Engineer: The target is an Hpt domain-containing protein from Spirochaetales: MEKHTLNIENGLEMMGGDSELYCELIEEFLNTGDINIEELTNLAKTNNYEKAASKVHRIKGSSAAIGGERLQEICAQAEAIFRRKTDGDPIILLPEIDKRYKEFVAELKKALEKLK

The starting binder is a nanobody: DVQLQESGGGLVQAGGSLRLSCAASGSISDLWALGWWRQAPGKEREFVARIFVSGREALADSVKGRFTISIDSAENTLALQMNRLKPEDTAVYYCFAIDSGFYWGQGTQVTVSS

A model of the two together, with the target as the first chain:
Amino acid sequence: MEKHTLNIENGLEMMGGDSELYCELIEEFLNTGDINIEELTNLAKTNNYEKAASKVHRIKGSSAAIGGERLQEICAQAEAIFRRKTDGDPIILLPEIDKRYKEFVAELKKALEKLK
Amino acid sequence: DVQLQESGGGLVQAGGSLRLSCAASGSISDLWALGWWRQAPGKEREFVARIFVSGREALADSVKGRFTISIDSAENTLALQMNRLKPEDTAVYYCFAIDSGFYWGQGTQVTVSS
């Protein structure tokens, strides 16, 4: 099953079709959802995995709520590693998280123009 | 999965006050947003208020200046303080929460008599 950078149809459906609420959630993500890759890298290097997991968990949840399936997917992988549920080096995932975040932000801005 | 339970509804005279509470099954600080909507008999549901865990809030124009939304971290609850209630505020009030999905409570009845 293909994952979308932004699945507007699913995001709107979760809001009961309320496009004003959906737009407000998008705006909140854009204002406060910024990924700090340097911070995540530092947390991983200092073995502060619990705090890193908490940060990626919030990004995973907020992106999922507004239809950001690809960002949700990579954040879920990183969270599993930070919580020690899977083996791996979470630092390897950070460039892909940053890439998908930037793609998601671009799609969110387009969606706001179309829905407002 | 987040479970939500509203409380604090009841019957109050116009001009009176009520405080609604919404208890969450997990830590509220782990959620993204919480809020309230309401539905009067025979009418469409109506947004009342929302608050992001970041603290940014919004209220519907019809309740601005009368209602206040807040998170009580110590009690792990969302609150809606309703002042200067009007008969038009009569409705079932529902708590909602957002994290990786949407979650809704069962609702609590608020009745404002003239």

Where do they meet?

Analyst: On a largely helical face of the target. All structures and binding effects here are predicted, not measured. Numbering runs sequentially along each chain, without an antibody scheme.

In the binder's CDR1, W32 rests against target L25, E28, F29, S62, A65 and I66, while the backbones of S29 and L31 hydrogen-bond to target R58. In CDR2, R50 pairs with target E24, S54 and R56 engage target E28, and F52 covers target L25 and E28. In CDR3, I98 meets target L25 and F102 meets target M15.

Engineer: What does W32R do?

Analyst: It is predicted to diminish binding. Tryptophan fills a partly hydrophobic patch, whereas the arginine design has no reliable placement. Burying a charge beside target F29 and I66 is probably costly. The starting sequence remains the working design.

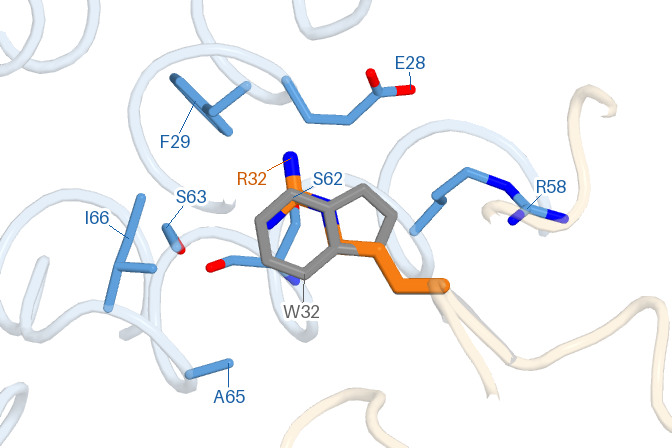
W32R is overlaid on the earlier pose near target E28, F29 and I66, with the old side chain gray, the new one orange and target residues blue. In every panel, a dashed line is a polar contact in that particular model; only those that persist from model to model count as bonds in the text.

Engineer: And F52Y+I98V?

Analyst: The pair is predicted to diminish binding and is dropped. Both original residues touch target L25. One gains a hydroxyl and the other loses a carbon, but the resulting pose is uncertain, and neither edit can be blamed alone.

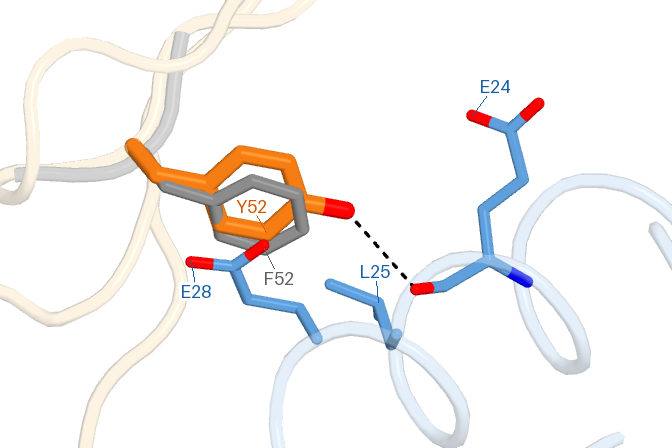
F52Y is shown beside target E24, L25 and E28.

Engineer: What about S100Q in CDR3?

Analyst: Predicted binding stays about level, so serine stays. It grazes target G61, A64 and A65. Glutamine also reaches toward target M14, H57 and K60, but makes no firm contact.

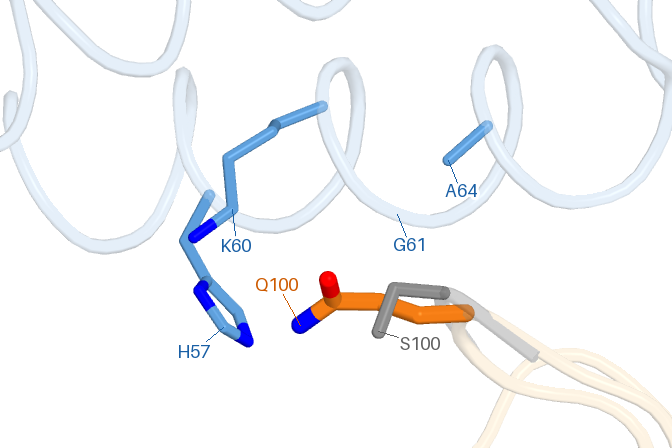
S100Q is shown near target H57, K60, G61 and A64.

Engineer: How does R56K fare in CDR2?

Analyst: This design is predicted to diminish binding and is set aside. Arginine forms a salt bridge with target E28, while the lysine design cannot be placed with confidence. Charge is preserved, so arginine's reach or forked hydrogen-bonding tip may matter.

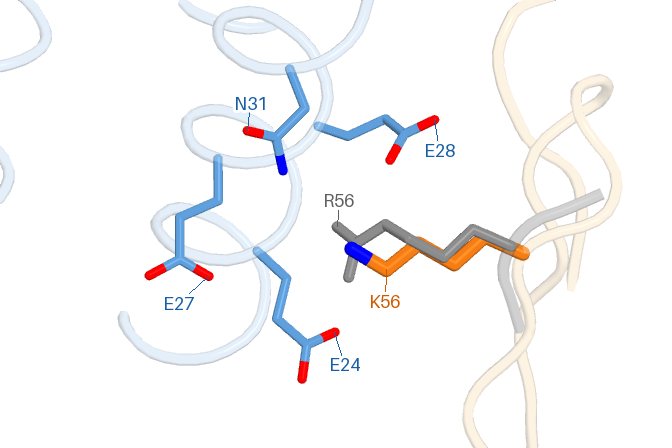
R56K is shown with target E24, E27, E28 and N31.

Engineer: What happens with F102R?

Analyst: It is predicted to boost binding and enters the working design. Like phenylalanine, arginine lies against target M15, but it also hydrogen-bonds to that residue's backbone. Adding a polar anchor while retaining packing plausibly explains the gain.

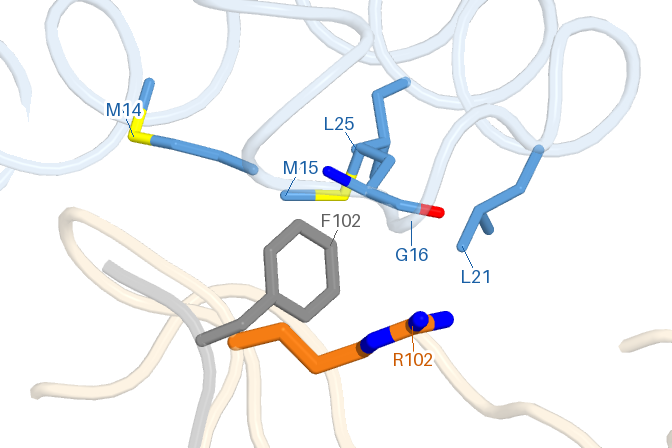
F102R is shown near target M14, M15 and G16.

Engineer: From there, what about S100M+R102T?

Analyst: Together they are predicted to diminish binding, and neither is kept. Methionine replaces serine's light touch with packing against target K60 and A64. Threonine bonds to the backbone of target M14 but gives up arginine's hold on M15. That loss may dominate, though the effects are not separated.

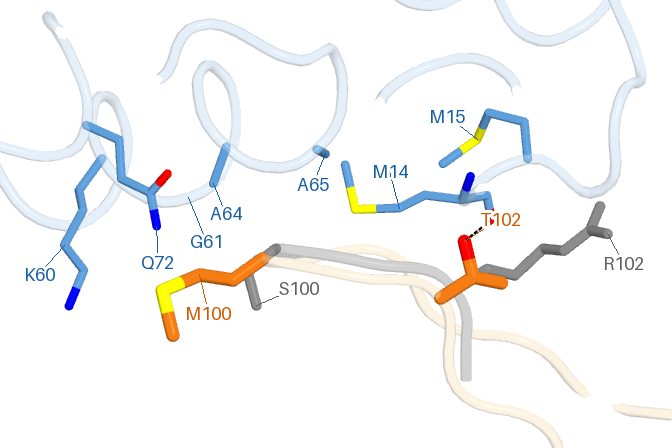
S100M+R102T is shown with target M14, M15, K60 and A64.

Engineer: And G101E, between those positions?

Analyst: Binding is predicted to be essentially unchanged, so glycine remains. It only skims target M14, M15 and A65, and glutamate finds no lasting partner, so little seems to be lost or gained.

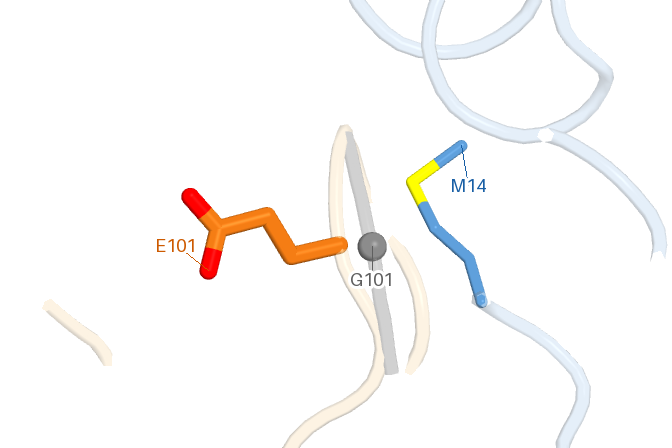
G101E is shown near target M14.

Engineer: What does D99F do in the same loop?

Analyst: The edit is predicted to boost binding and is carried forward. Aspartate hardly engages target H57, G61, S62 and A65, whereas phenylalanine settles against H57 and G61. Glycine leaves the helix surface open, which probably suits a flat ring.

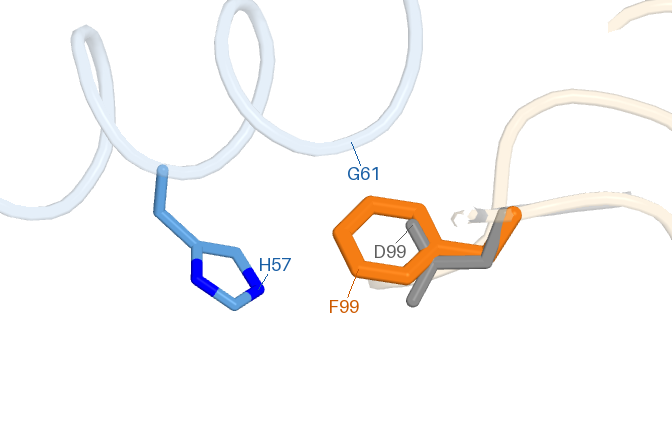
D99F is shown beside target H57 and G61.

Engineer: How about S100G next door?

Analyst: It is predicted to boost binding and joins the working design. Serine's glancing contacts give way to a hydrogen bond between the backbones of binder G100 and target G61, although binder L31 loses its bond to target R58. Glycine's small size and flexibility may let the loop approach the helix.

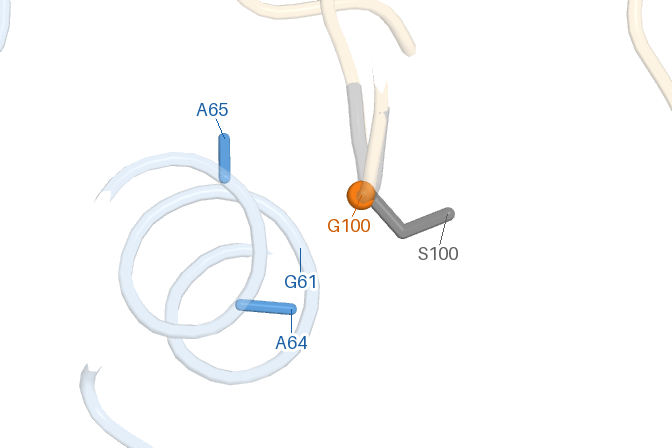
S100G is shown with target G61, A64 and A65.

Engineer: Back in CDR2, what about R50S?

Analyst: That is predicted to diminish binding, so arginine stays. Its salt bridge to target E24 disappears, and serine holds nothing steadily. Binder D30, F47 and F52 gain contacts with target H57, L21 and E24, respectively, but these apparently do not compensate.

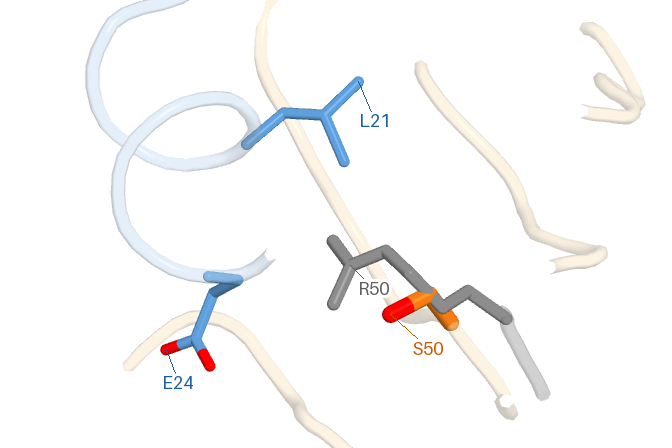
R50S is shown near target L21 and E24.

Engineer: What is the effect of R102P?

Analyst: Proline is predicted to diminish binding and is not adopted. It cannot donate arginine's hydrogen bond to the target M15 backbone, and it merely brushes M14 and M15. Binder I98 also loses contact with target L21.

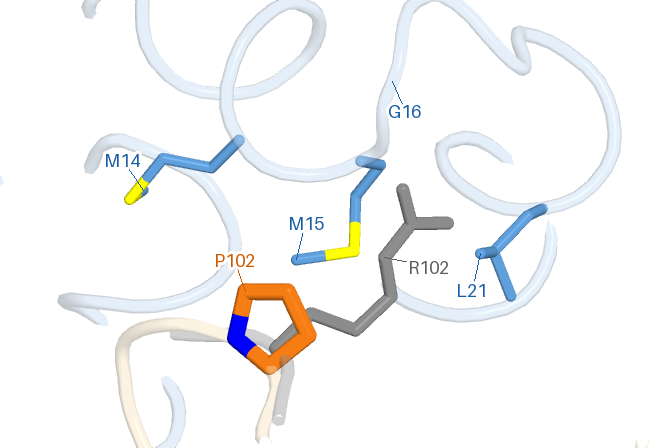
R102P is shown with target M14, M15, G16 and L21.

Engineer: And W32Q in CDR1?

Analyst: It is predicted to diminish binding sharply and is discarded. Of tryptophan's target partners, glutamine retains only S62 and A65. Binder G100 and R102 also lose their hydrogen bonds to the target backbone, suggesting that filling this patch helps seat CDR3.

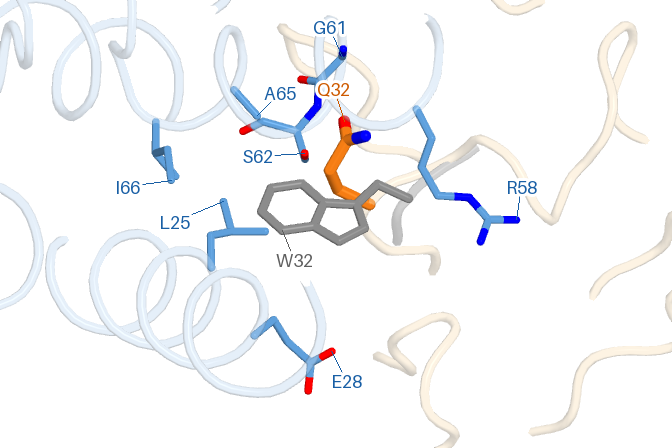
W32Q is shown among target L25, E28, S62, A65 and I66.

Engineer: How does F99Y compare?

Analyst: Predicted binding holds roughly steady, so phenylalanine is retained. Tyrosine still lies against target H57 and G61, loses packing with target R58, and hydrogen-bonds to the side chain and backbone of H57. Those bonds may only repay the lost packing and the cost of removing water from the hydroxyl.

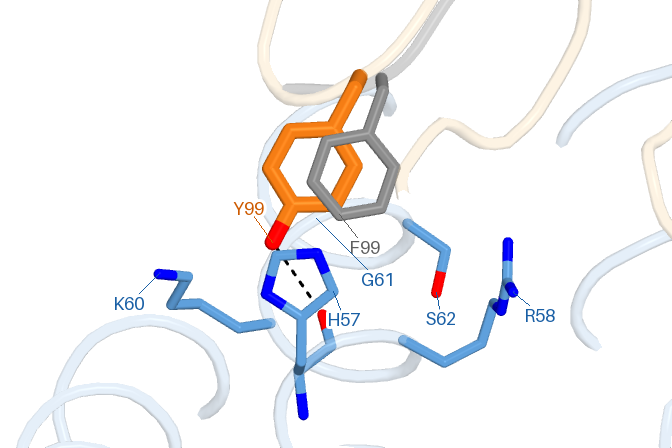
F99Y is shown near target H57, R58 and G61.

Engineer: What about W32F+A58R?

Analyst: This combination is predicted to boost binding and becomes the working design. Phenylalanine keeps target L25, E28, F29 and S62 while releasing A65 and I66. In CDR2, alanine has no stable contact, but the new binder R58 packs against target E20 and E24 and forms salt bridges with them.

Elsewhere, binder D30 pairs with the target's own R58, binder F52 reaches target E24, and binder R102 bonds to the target M14 backbone. The salt bridges are a plausible explanation, but neither edit is assessed alone.

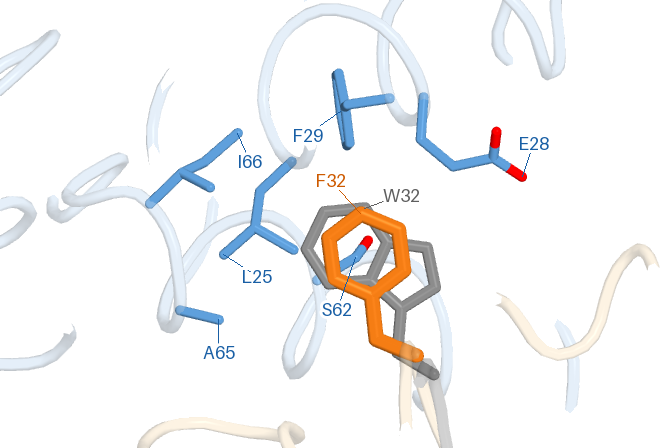
W32F is shown among target L25, E28, F29 and S62.

Engineer: What does F52R do?

Analyst: It is predicted to diminish binding greatly, so phenylalanine stays. The ring lies across target E24, L25 and E28, while the arginine design has no dependable pose to interpret. Despite the nearby acids, this spot may need a ring covering leucine and the glutamates' carbon stems.

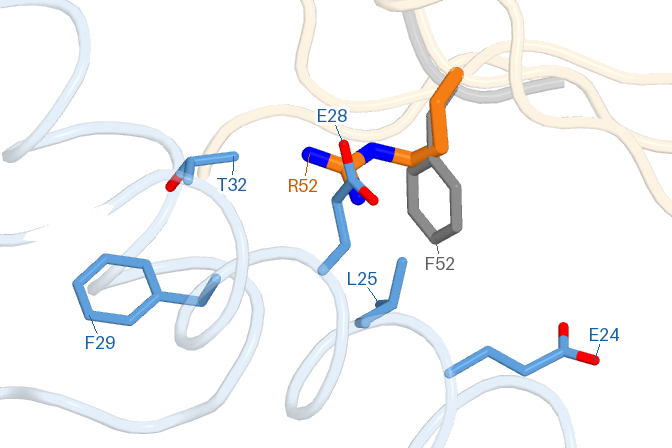
F52R is overlaid on the earlier pose near target E24, L25 and E28.

Engineer: And R102F, restoring the starting residue?

Analyst: The reversal is predicted to diminish binding and is dropped. Phenylalanine contacts target M14 and M15 but cannot make arginine's hydrogen bonds to their backbones. Binder S29 regains a bond to target R58, seemingly too little to compensate.

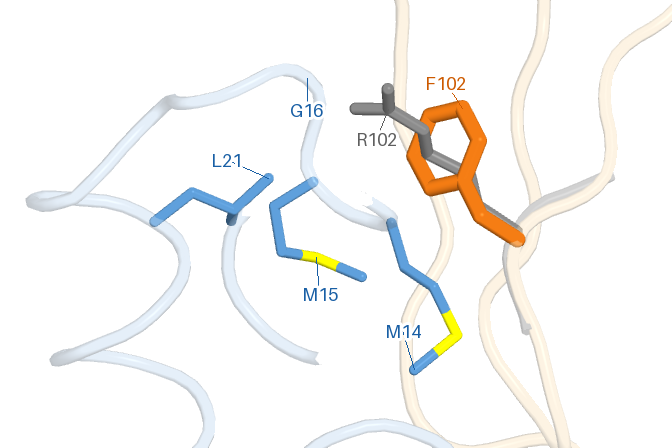
R102F is shown beside target M14, M15, G16 and L21.

Engineer: How does F32L+G101T fare?

Analyst: These edits are predicted to diminish binding, leaving the working design as it is. Leucine keeps target S62 but loses L25, E28 and F29. Threonine, like glycine, scarcely meets the target. The links from binder D30 to target R58 and from binder R102 to the target M15 backbone also break. Losing the ring is a likely cause, though threonine may contribute.

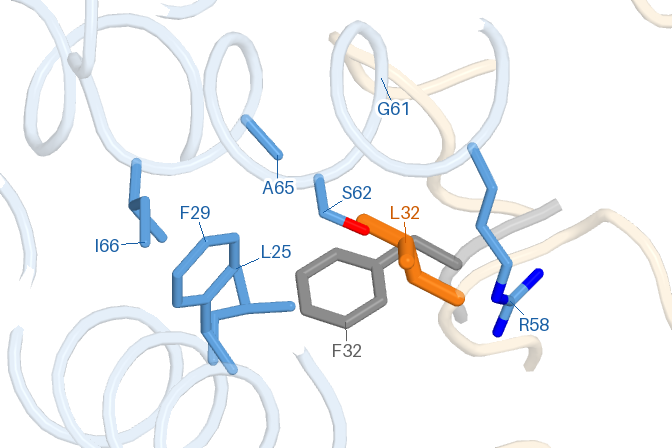
F32L is shown near target L25, F29 and S62.

Engineer: What happens with I98F?

Analyst: It is predicted to diminish binding by a wide margin and is not kept. Phenylalanine retains isoleucine's contacts with target M15 and L25 and adds L21. However, binder R58 loses target E20, and binder R102 loses its bond to the target M15 backbone while gaining packing against M14. The bulkier side chain may shift the binder enough to disturb those anchors.

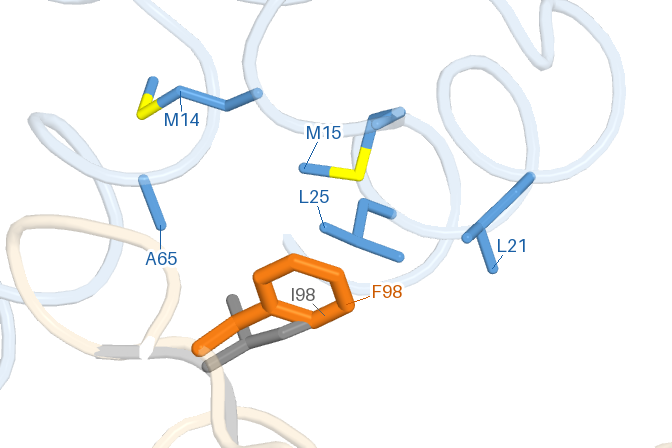
I98F is shown among target M15, L21 and L25.

Engineer: Which design comes out best overall?

Analyst: W32F+A58R+D99F+S100G+F102R, which is predicted to boost binding greatly over the start and has a confidently modelled interface: DVQLQESGGGLVQAGGSLRLSCAASGSISDLFALGWWRQAPGKEREFVARIFVSGRERLADSVKGRFTISIDSAENTLALQMNRLKPEDTAVYYCFAIFGGRYWGQGTQVTVSS

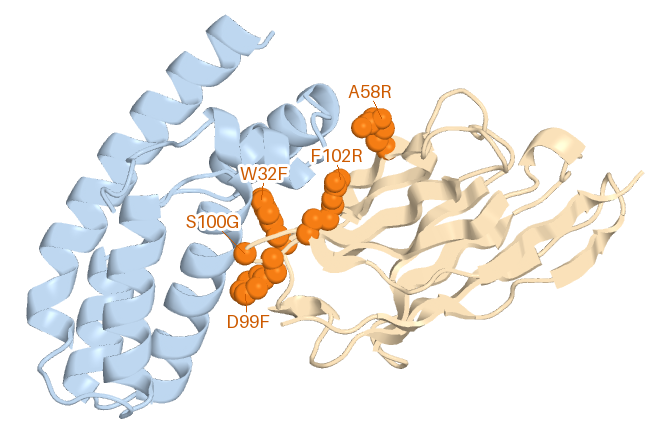
The whole final complex is shown with the target pale blue, the binder pale orange and side chains that differ from the start as orange spheres.

Engineer: What does this target want from a binder?

Analyst: The predictions favor a hydrophobic center around target L25, with an aromatic residue at binder position 32, phenylalanine at 52 and isoleucine at 98. Beside it, they favor binder arginines at 50 and 56 facing target E24 and E28, and probably another at 58 reaching target E20 and E24. In CDR3, they favor a ring at 99 against target H57 and G61, glycine at 100 for backbone contact, and arginine at 102 to bond with the backbone of target M14 and M15.

They disfavor arginine or glutamine at binder position 32, arginine at 52, a bulky ring at 98, and the tried replacements of the arginines at 50, 56 and 102, even lysine at 56. Extra contacts alone do not ensure better predicted binding, especially when existing anchors are lost.